# Shaping a minibinder against an ArsR family regulator

Our target is an ArsR family transcriptional regulator from Propionibacteriales: MPKPLPVIELAPAGGACCAPLADAPLTAEQAEELAVRLKAIADPTRLRLLSLMLASPGMQACTCDLTEPLGLTQPTITHHLRKLAAAGLVVPERRVGNFTYYRVVSDALTGLAGIFAPVTAT

Our starting binder has 68 residues: SKREAFEKYKKDLLADMKDDLKDFDKQFDEGAGDKNSPEYKEMKKMEKSMIIEDYMSDLEDGEKEYLQ

Predicted structure:
Amino acid sequence: MPKPLPVIELAPAGGACCAPLADAPLTAEQAEELAVRLKAIADPTRLRLLSLMLASPGMQACTCDLTEPLGLTQPTITHHLRKLAAAGLVVPERRVGNFTYYRVVSDALTGLAGIFAPVTAT
Amino acid sequence: SKREAFEKYKKDLLADMKDDLKDFDKQFDEGAGDKNSPEYKEMKKMEKSMIIEDYMSDLEDGEKEYLQ
Repeated sequence: MPKPLPVIELAPAGGACCAPLADAPLTAEQAEELAVRLKAIADPTRLRLLSLMLASPGMQACTCDLTEPLGLTQPTITHHLRKLAAAGLVVPERRVGNFTYYRVVSDALTGLAGIFAPVTAT
Repeated sequence: SKREAFEKYKKDLLADMKDDLKDFDKQFDEGAGDKNSPEYKEMKKMEKSMIIEDYMSDLEDGEKEYLQ
């Protein structure tokens, strides 16, 4: 890999990118892309962070609002959000002073949630 | 070559870590607290260590994938 795992600028996550695994065998490229997203969420802190954001209006949160519920400092939260953003799961939306609002990329999560769906019939 | 591709990946990953740690230092030092206290210094060191470990885990995974 000639650079860090790619920043996801791609086809819509809810369609072609993240079909259920049962639909067809993954190509090597598809498996790598999926693994990037799965590795980014395979962390207890990042799972809690996503859970809080998904429960929030607009699926977004300010870094300032995430410190208390997680018991983490803002710079640590910023680190985790950068890891999620690199995987295309959240995006920075706007800044207010030193605080940044991040929003969940819902199509990316919906696609990810559907990959394990059982397909017993067409 | 595979080695050249991994060297580039490693270089880019470590550059990302450097930027992340620089932002961490800035934001942590802008926060409240007695910067001279042992508790403040230990907390900063521990949280910084967690960030480094997160990047090192990614590097280790990439090394395995590249060499396979």

Let's look at the site. The binder's first helix lays F24, Q27 and F28 against target P75. Its second helix brings E47 to target T73 and T76, gathers I51, D54 and Y55 around target H79, and offers acidic side chains to target R46, K83 and K39.

Every structure and binding outcome here is computed, and none is measured. Each mutant is built on the best design so far, which we call the template, and is compared with it. Substitutions are always in the binder.

## Around target H79 and along the first helix

We begin with Q to S at position 27 and D to N at position 54. Against the template, the pair is predicted to leave a poorer binder. Q27 touches target P75 and hydrogen-bonds to T78, while D54 pairs with target R46 and hydrogen-bonds to H79. Serine has less reach and asparagine has no charge, so either could be responsible, but the mutant cannot be placed reliably.

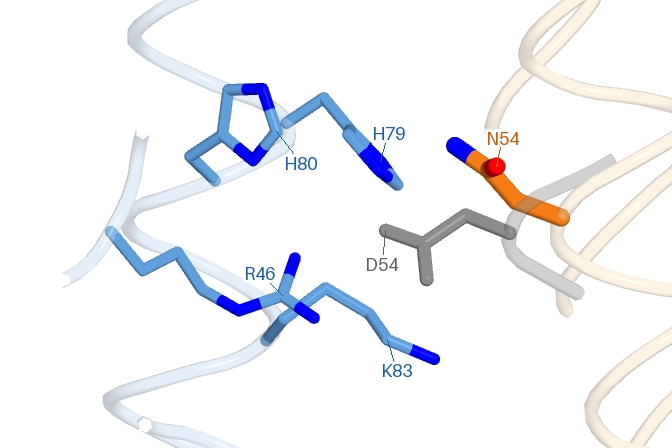
D to N at position 54, laid onto the template's pose near target R46, H79 and K83, with the old side chain gray, the new one orange and target residues blue. Only one of the repeated predictions is pictured each time, with dashes for its possible hydrogen bonds; a bond that most other predictions lack is treated as absent in the text.

The mutant with Y to F at position 9 probably binds about as strongly as the template. Neither ring makes a steady target contact, so the hydroxyl seems dispensable. We keep the template.

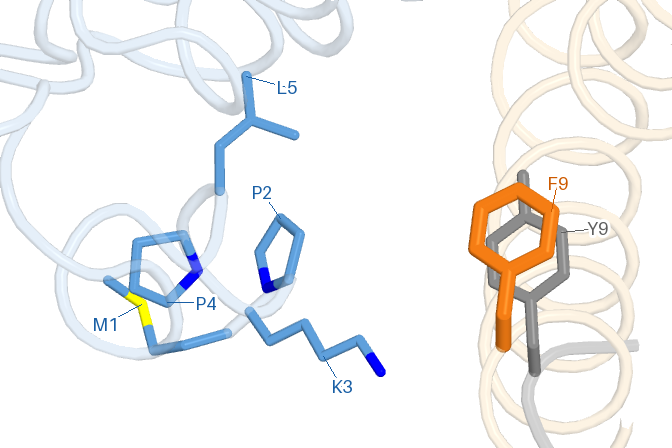
Y to F at position 9, with target residues M1 through L5.

With K to G at position 8, I to L at 51 and Y to F at 55, the binder's predicted hold loosens. I51 and Y55 both rest on target H79, whereas K8 has no steady partner. No dependable pose emerges. Altered packing or a helix weakened by glycine could explain that, and we discard all three substitutions.

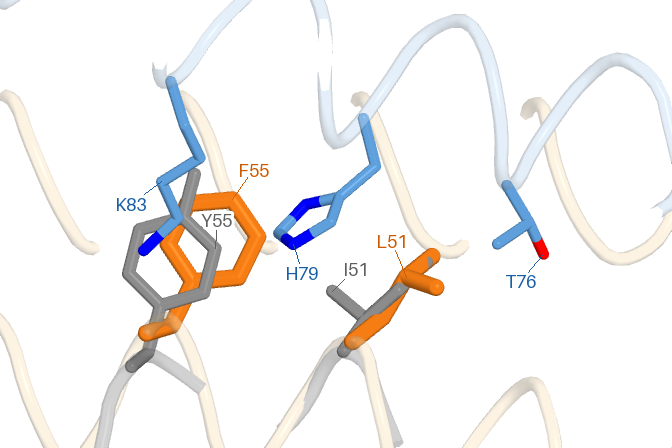
Y to F at position 55 and I to L at 51, with target T76, H79 and K83.

With D to E at position 12 and L to I at 13, the computed affinity stays about where it was. The pose shifts, but neither position steadily engages the target before or after these conservative changes. The starting design remains our template.

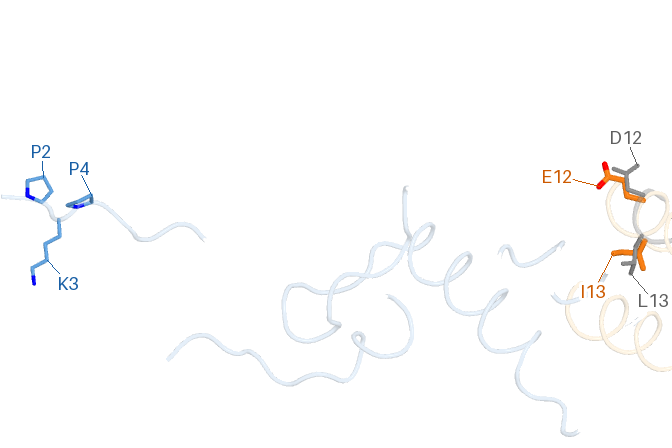
D to E at position 12 and L to I at 13, with target P2, K3 and P4.

## The charges of the second helix

D to H at position 12 with E to R at 65 yields a binder expected to grip more firmly, and both go into the template. Position 12 stays out of steady contact. E65 has a salt bridge to target K39 but sits near the like charge of target E32, while R65 only grazes target E32 and V36. The pose shifts, binder S57 and D58 pick up target K39, and binder Q27 settles against target T78. Relief of repulsion is plausible, though neither substitution is tested alone.

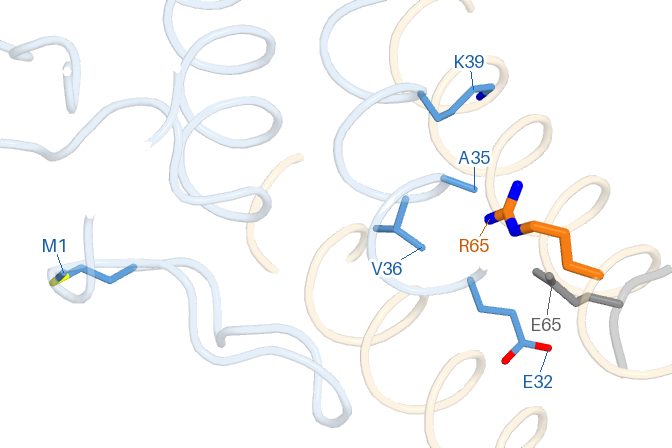
E to R at position 65, with target E32, V36 and K39.

Introduced into this template, D to E at position 54 compromises the predicted affinity. Glutamate keeps the salt bridge to target R46 and the hydrogen bond to H79, but no longer packs against that histidine. Binder Y55 also loses target H79 and K83, and binder S57 loses target K39. The charge is the same, so the extra length seems to be the trouble. Aspartate stays.

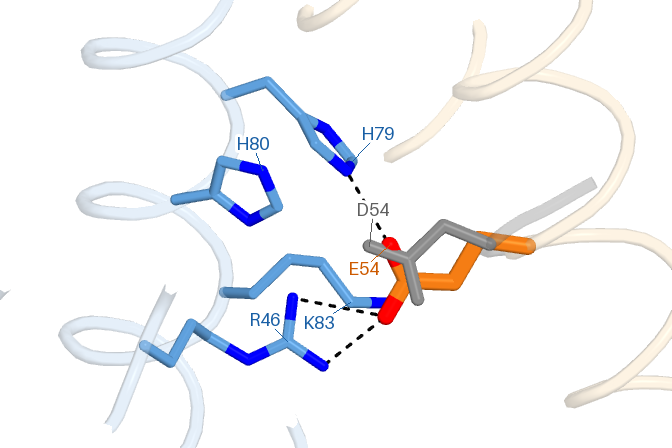
D to E at position 54, with target R46, H79 and K83.

## The target loop and neighbouring P75

Against the template, D to K at position 16 with M to Q at 43 is predicted to make a better binder, and we carry both forward. Position 16 gives up a faint contact with target R82. Where M43 has no steady partner, the amide of Q43 hydrogen-bonds to the backbone of target G71. In the shifted pose, binder F28 meets target T73 and binder E47 adds contacts to target L72 and the T73 backbone, while binder D20 lets go of target H79 and R82. A closer fit to the loop may outweigh that loss.

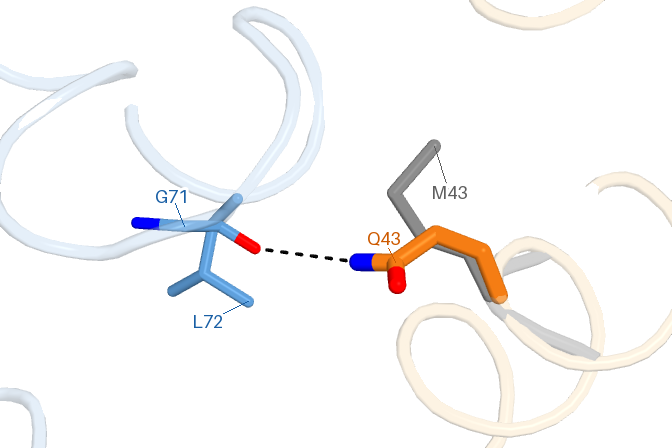
M to Q at position 43, with the old binder laid onto the new pose beside target G71 and L72.

The mutant with F to R at position 24, Q to R at 27 and I to L at 51 probably binds far less strongly, so we drop it. In the template, F24 and Q27 cover target P75, and I51 touches target H79. Two long, charged side chains may suit a proline ring poorly, but we have no trustworthy pose, and the leucine could contribute too.

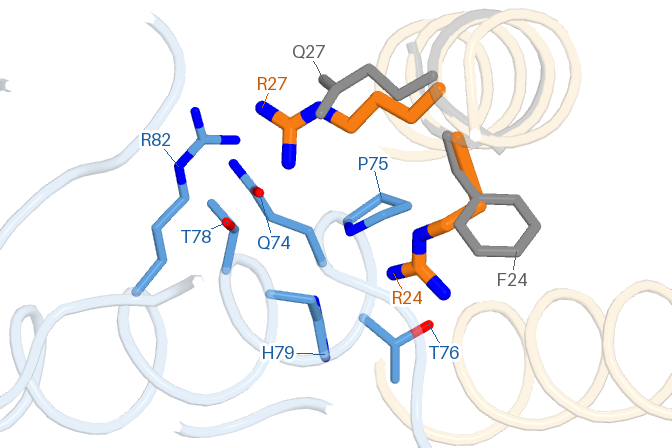
Q to R at position 27 and F to R at 24, laid onto the template's pose near target P75, T78 and H79.

With Y to F at position 9, E to L at 47 and D to H at 54, the modelled hold loosens greatly, and the template stands. Y9 only brushes target L5, but E47 hydrogen-bonds to target T73 and T76, and D54 pairs with target R46. The mutant's placement is uncertain. Still, leucine cannot make those hydrogen bonds and histidine lacks the negative charge, so these two are the likelier causes.

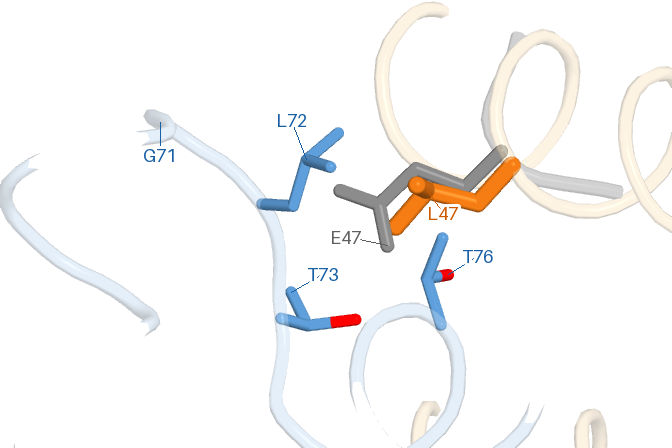
E to L at position 47, laid onto the template's pose near target L72, T73 and T76.

## Along the second helix

With D to Q at position 58 and D to Y at 61, the predicted affinity falls sharply, so both aspartates stay. They form salt bridges with target K83 and K39, respectively. Removing both charges may be why no convincing complex appears.

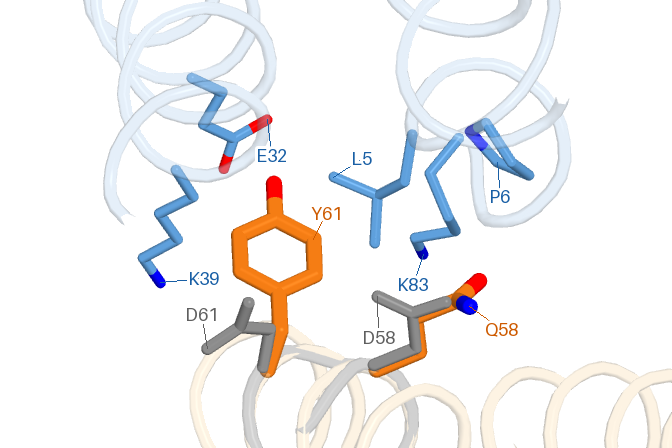
D to Y at position 61 and D to Q at 58, laid onto the template's pose near target K39 and K83.

F to L at position 24, E to L at 47 and M to S at 50 yield a binder expected to grip far less firmly, and we set it aside. It gives up the aromatic ring on target P75, the carboxylate at target T73 and T76, and the methionine lying against target L72 and H80. Without a reliable pose, we cannot apportion the loss.

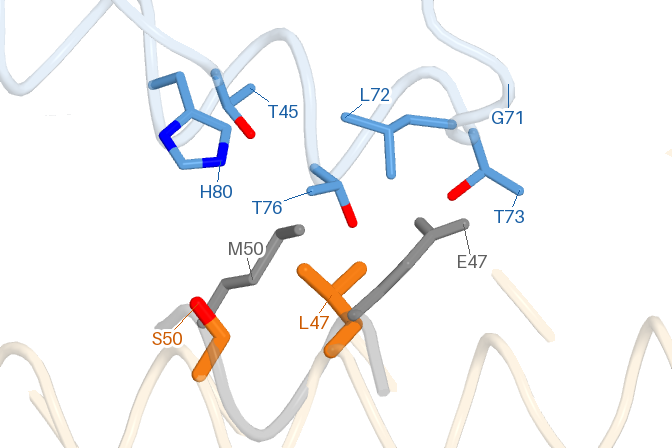
E to L at position 47 and M to S at 50, laid onto the template's pose near target L72, T73, T76 and H80.

Introduced together, Y to F at position 9, S to G at 49 and E to R at 63 improve the computed affinity, and all three join the template. F9 skims target L5 just as tyrosine does, and the other two positions have no steady target contact before or after. Binder D61 even loses its packing against target K39. The contacts do not explain this gain.

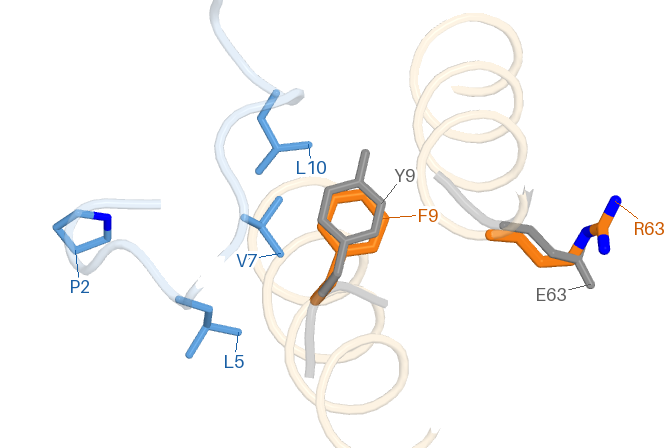
Y to F at position 9 and E to R at 63, with target P2, L5, V7 and L10.

## The first helix facing target H79 and P75

Against the template, D to E at position 20 is predicted to give a better binder, and we adopt it. D20 has no steady contact at this stage, whereas E20, in a shifted pose, lies against target H79 and hydrogen-bonds to it. The same added methylene that costs us at position 54 apparently supplies useful reach here.

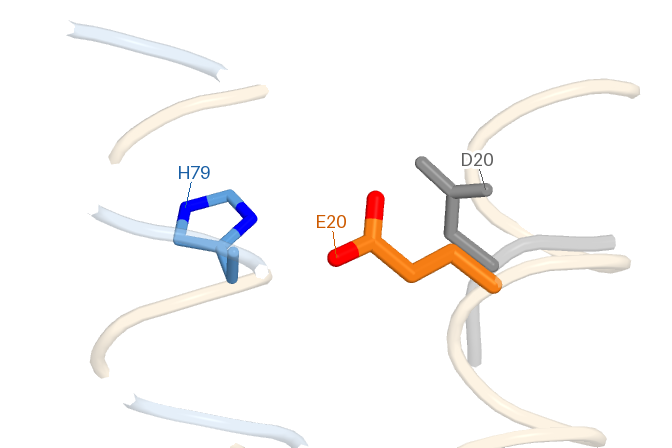
D to E at position 20, with target H79.

The mutant with E to M at position 20 and D to S at 58 probably binds much less strongly, and neither substitution is kept. M20 loses the contacts with target H79 and scarcely reaches R82. S58 trades a salt bridge with target K83 for a glancing touch. Either lost acid could account for the drop.

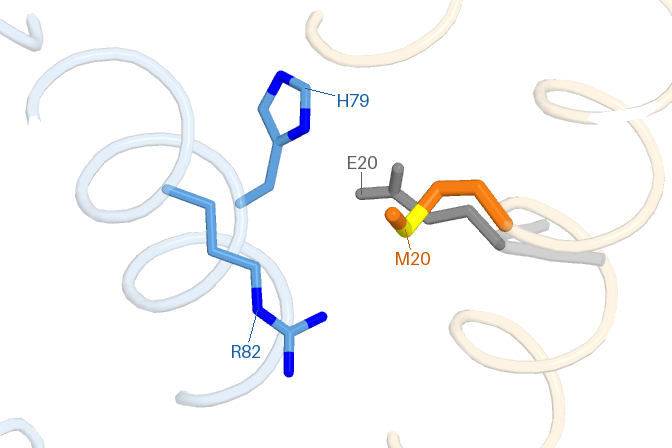
E to M at position 20, with target H79 and R82.

With F to A at position 24, the predicted hold loosens dramatically. Phenylalanine sits against target P75, which alanine hardly reaches. The pose shifts, and although binder Y55 regains target H79, binder M46 loses target L72 and binder M50 loses target H80. This lone substitution suggests that the ring helps seat the whole binder, and F24 stays.

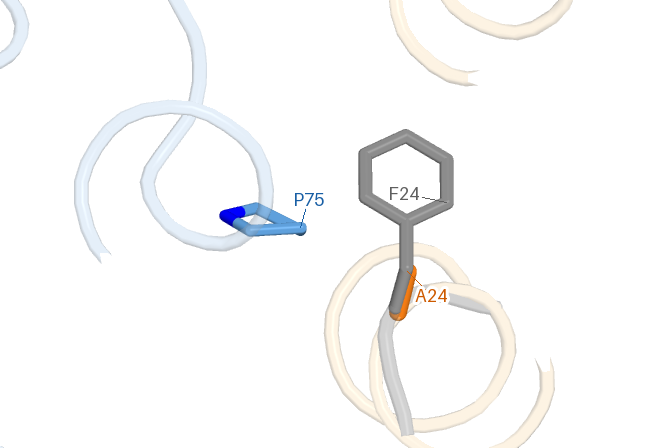
F to A at position 24, with the old binder laid onto the new pose beside target P75.

## The two ends of the interface

With K to R at position 64, the expected affinity is essentially unchanged. Lysine has no steady partner, while arginine forms a salt bridge with target E32. Perhaps that bridge only repays the cost of shedding water and fixing a flexible side chain. The template keeps lysine.

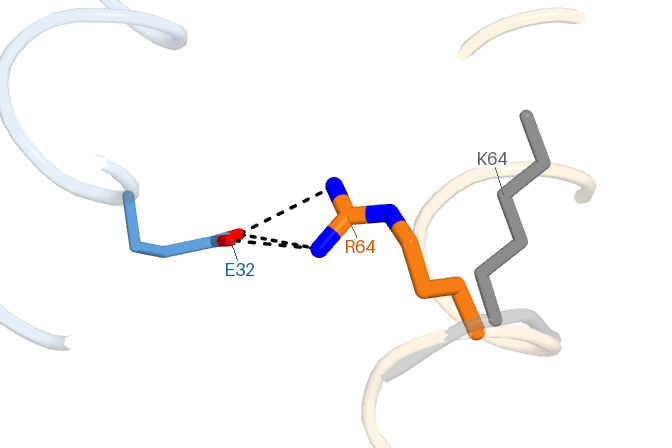
K to R at position 64, with target E32.

F to A at position 24, F to M at 28 and S to D at 57 yield a binder predicted to grip far less firmly, and we leave it behind. F24 and F28 rest on target P75 and T73, respectively, while S57 has no steady contact in this template. The mutant finds no dependable pose. Since alanine at 24 is very costly alone, we learn little about its companions.

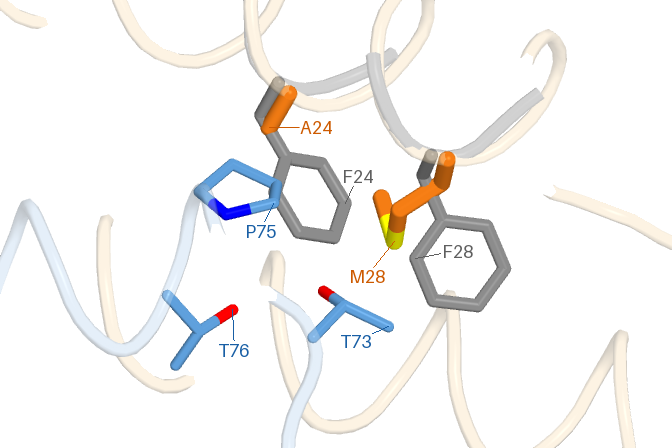
F to A at position 24 and F to M at 28, laid onto the template's pose near target T73, P75 and T76.

Introduced into the binder, Q to V at position 27 and D to Y at 61 compromise the modelled affinity, so the template stands. Valine preserves the contact with target P75, while tyrosine leans on target K39 in place of a salt bridge. Binder D58 gains a bridge to that lysine, and binder M50 trades target H80 for T45. The lost charge may matter, but position 61 is never changed alone.

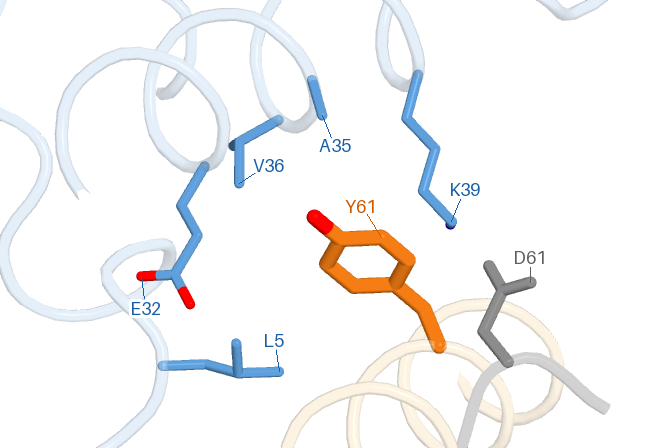
D to Y at position 61, with target E32, V36 and K39.

## The whole interface

Our best design is the template reached with D to E at position 20: SKREAFEKFKKHLLAKMKDELKDFDKQFDEGAGDKNSPEYKEQKKMEKGMIIEDYMSDLEDGRKRYLQ

It also carries F9, H12, K16, Q43, G49, R63 and R65. It is predicted to bind far better than the starting design, and its interface is modelled with confidence.

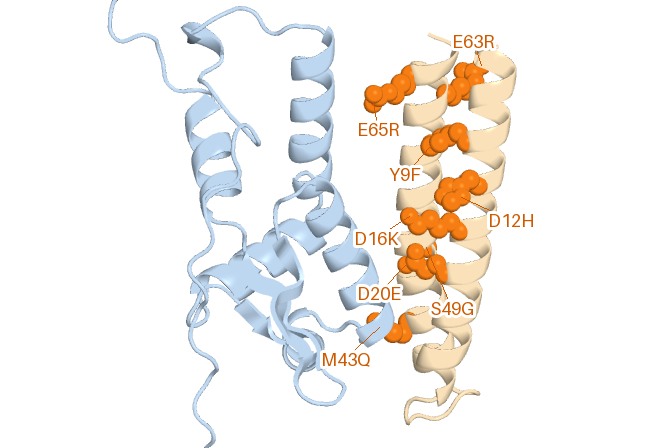
The whole final complex, with the target pale blue, the binder pale orange and side chains that differ from the start as orange spheres.

So what does this target want? At target P75, the predictions favor a large nonpolar side chain, with binder F24 giving the clearest evidence and Q27 alongside it. At target H79, they favor acids of matched length: glutamate at binder position 20, and aspartate at 54, which also pairs with target R46.

The remaining preferences rest on modelled contacts and combined substitutions. Along the target loop, the favored design uses Q43 and E47 for hydrogen bonds and F28, M46 and M50 for nonpolar packing, with I51 against target H79. Farther along, binder D58, D61 and R65 complement the charges of target K83, K39 and E32, respectively.

The predictions argue against shrinking position 24 to alanine or lengthening the acid at 54 and, more tentatively, against removing the acids at 20, 47, 54, 58 and 61.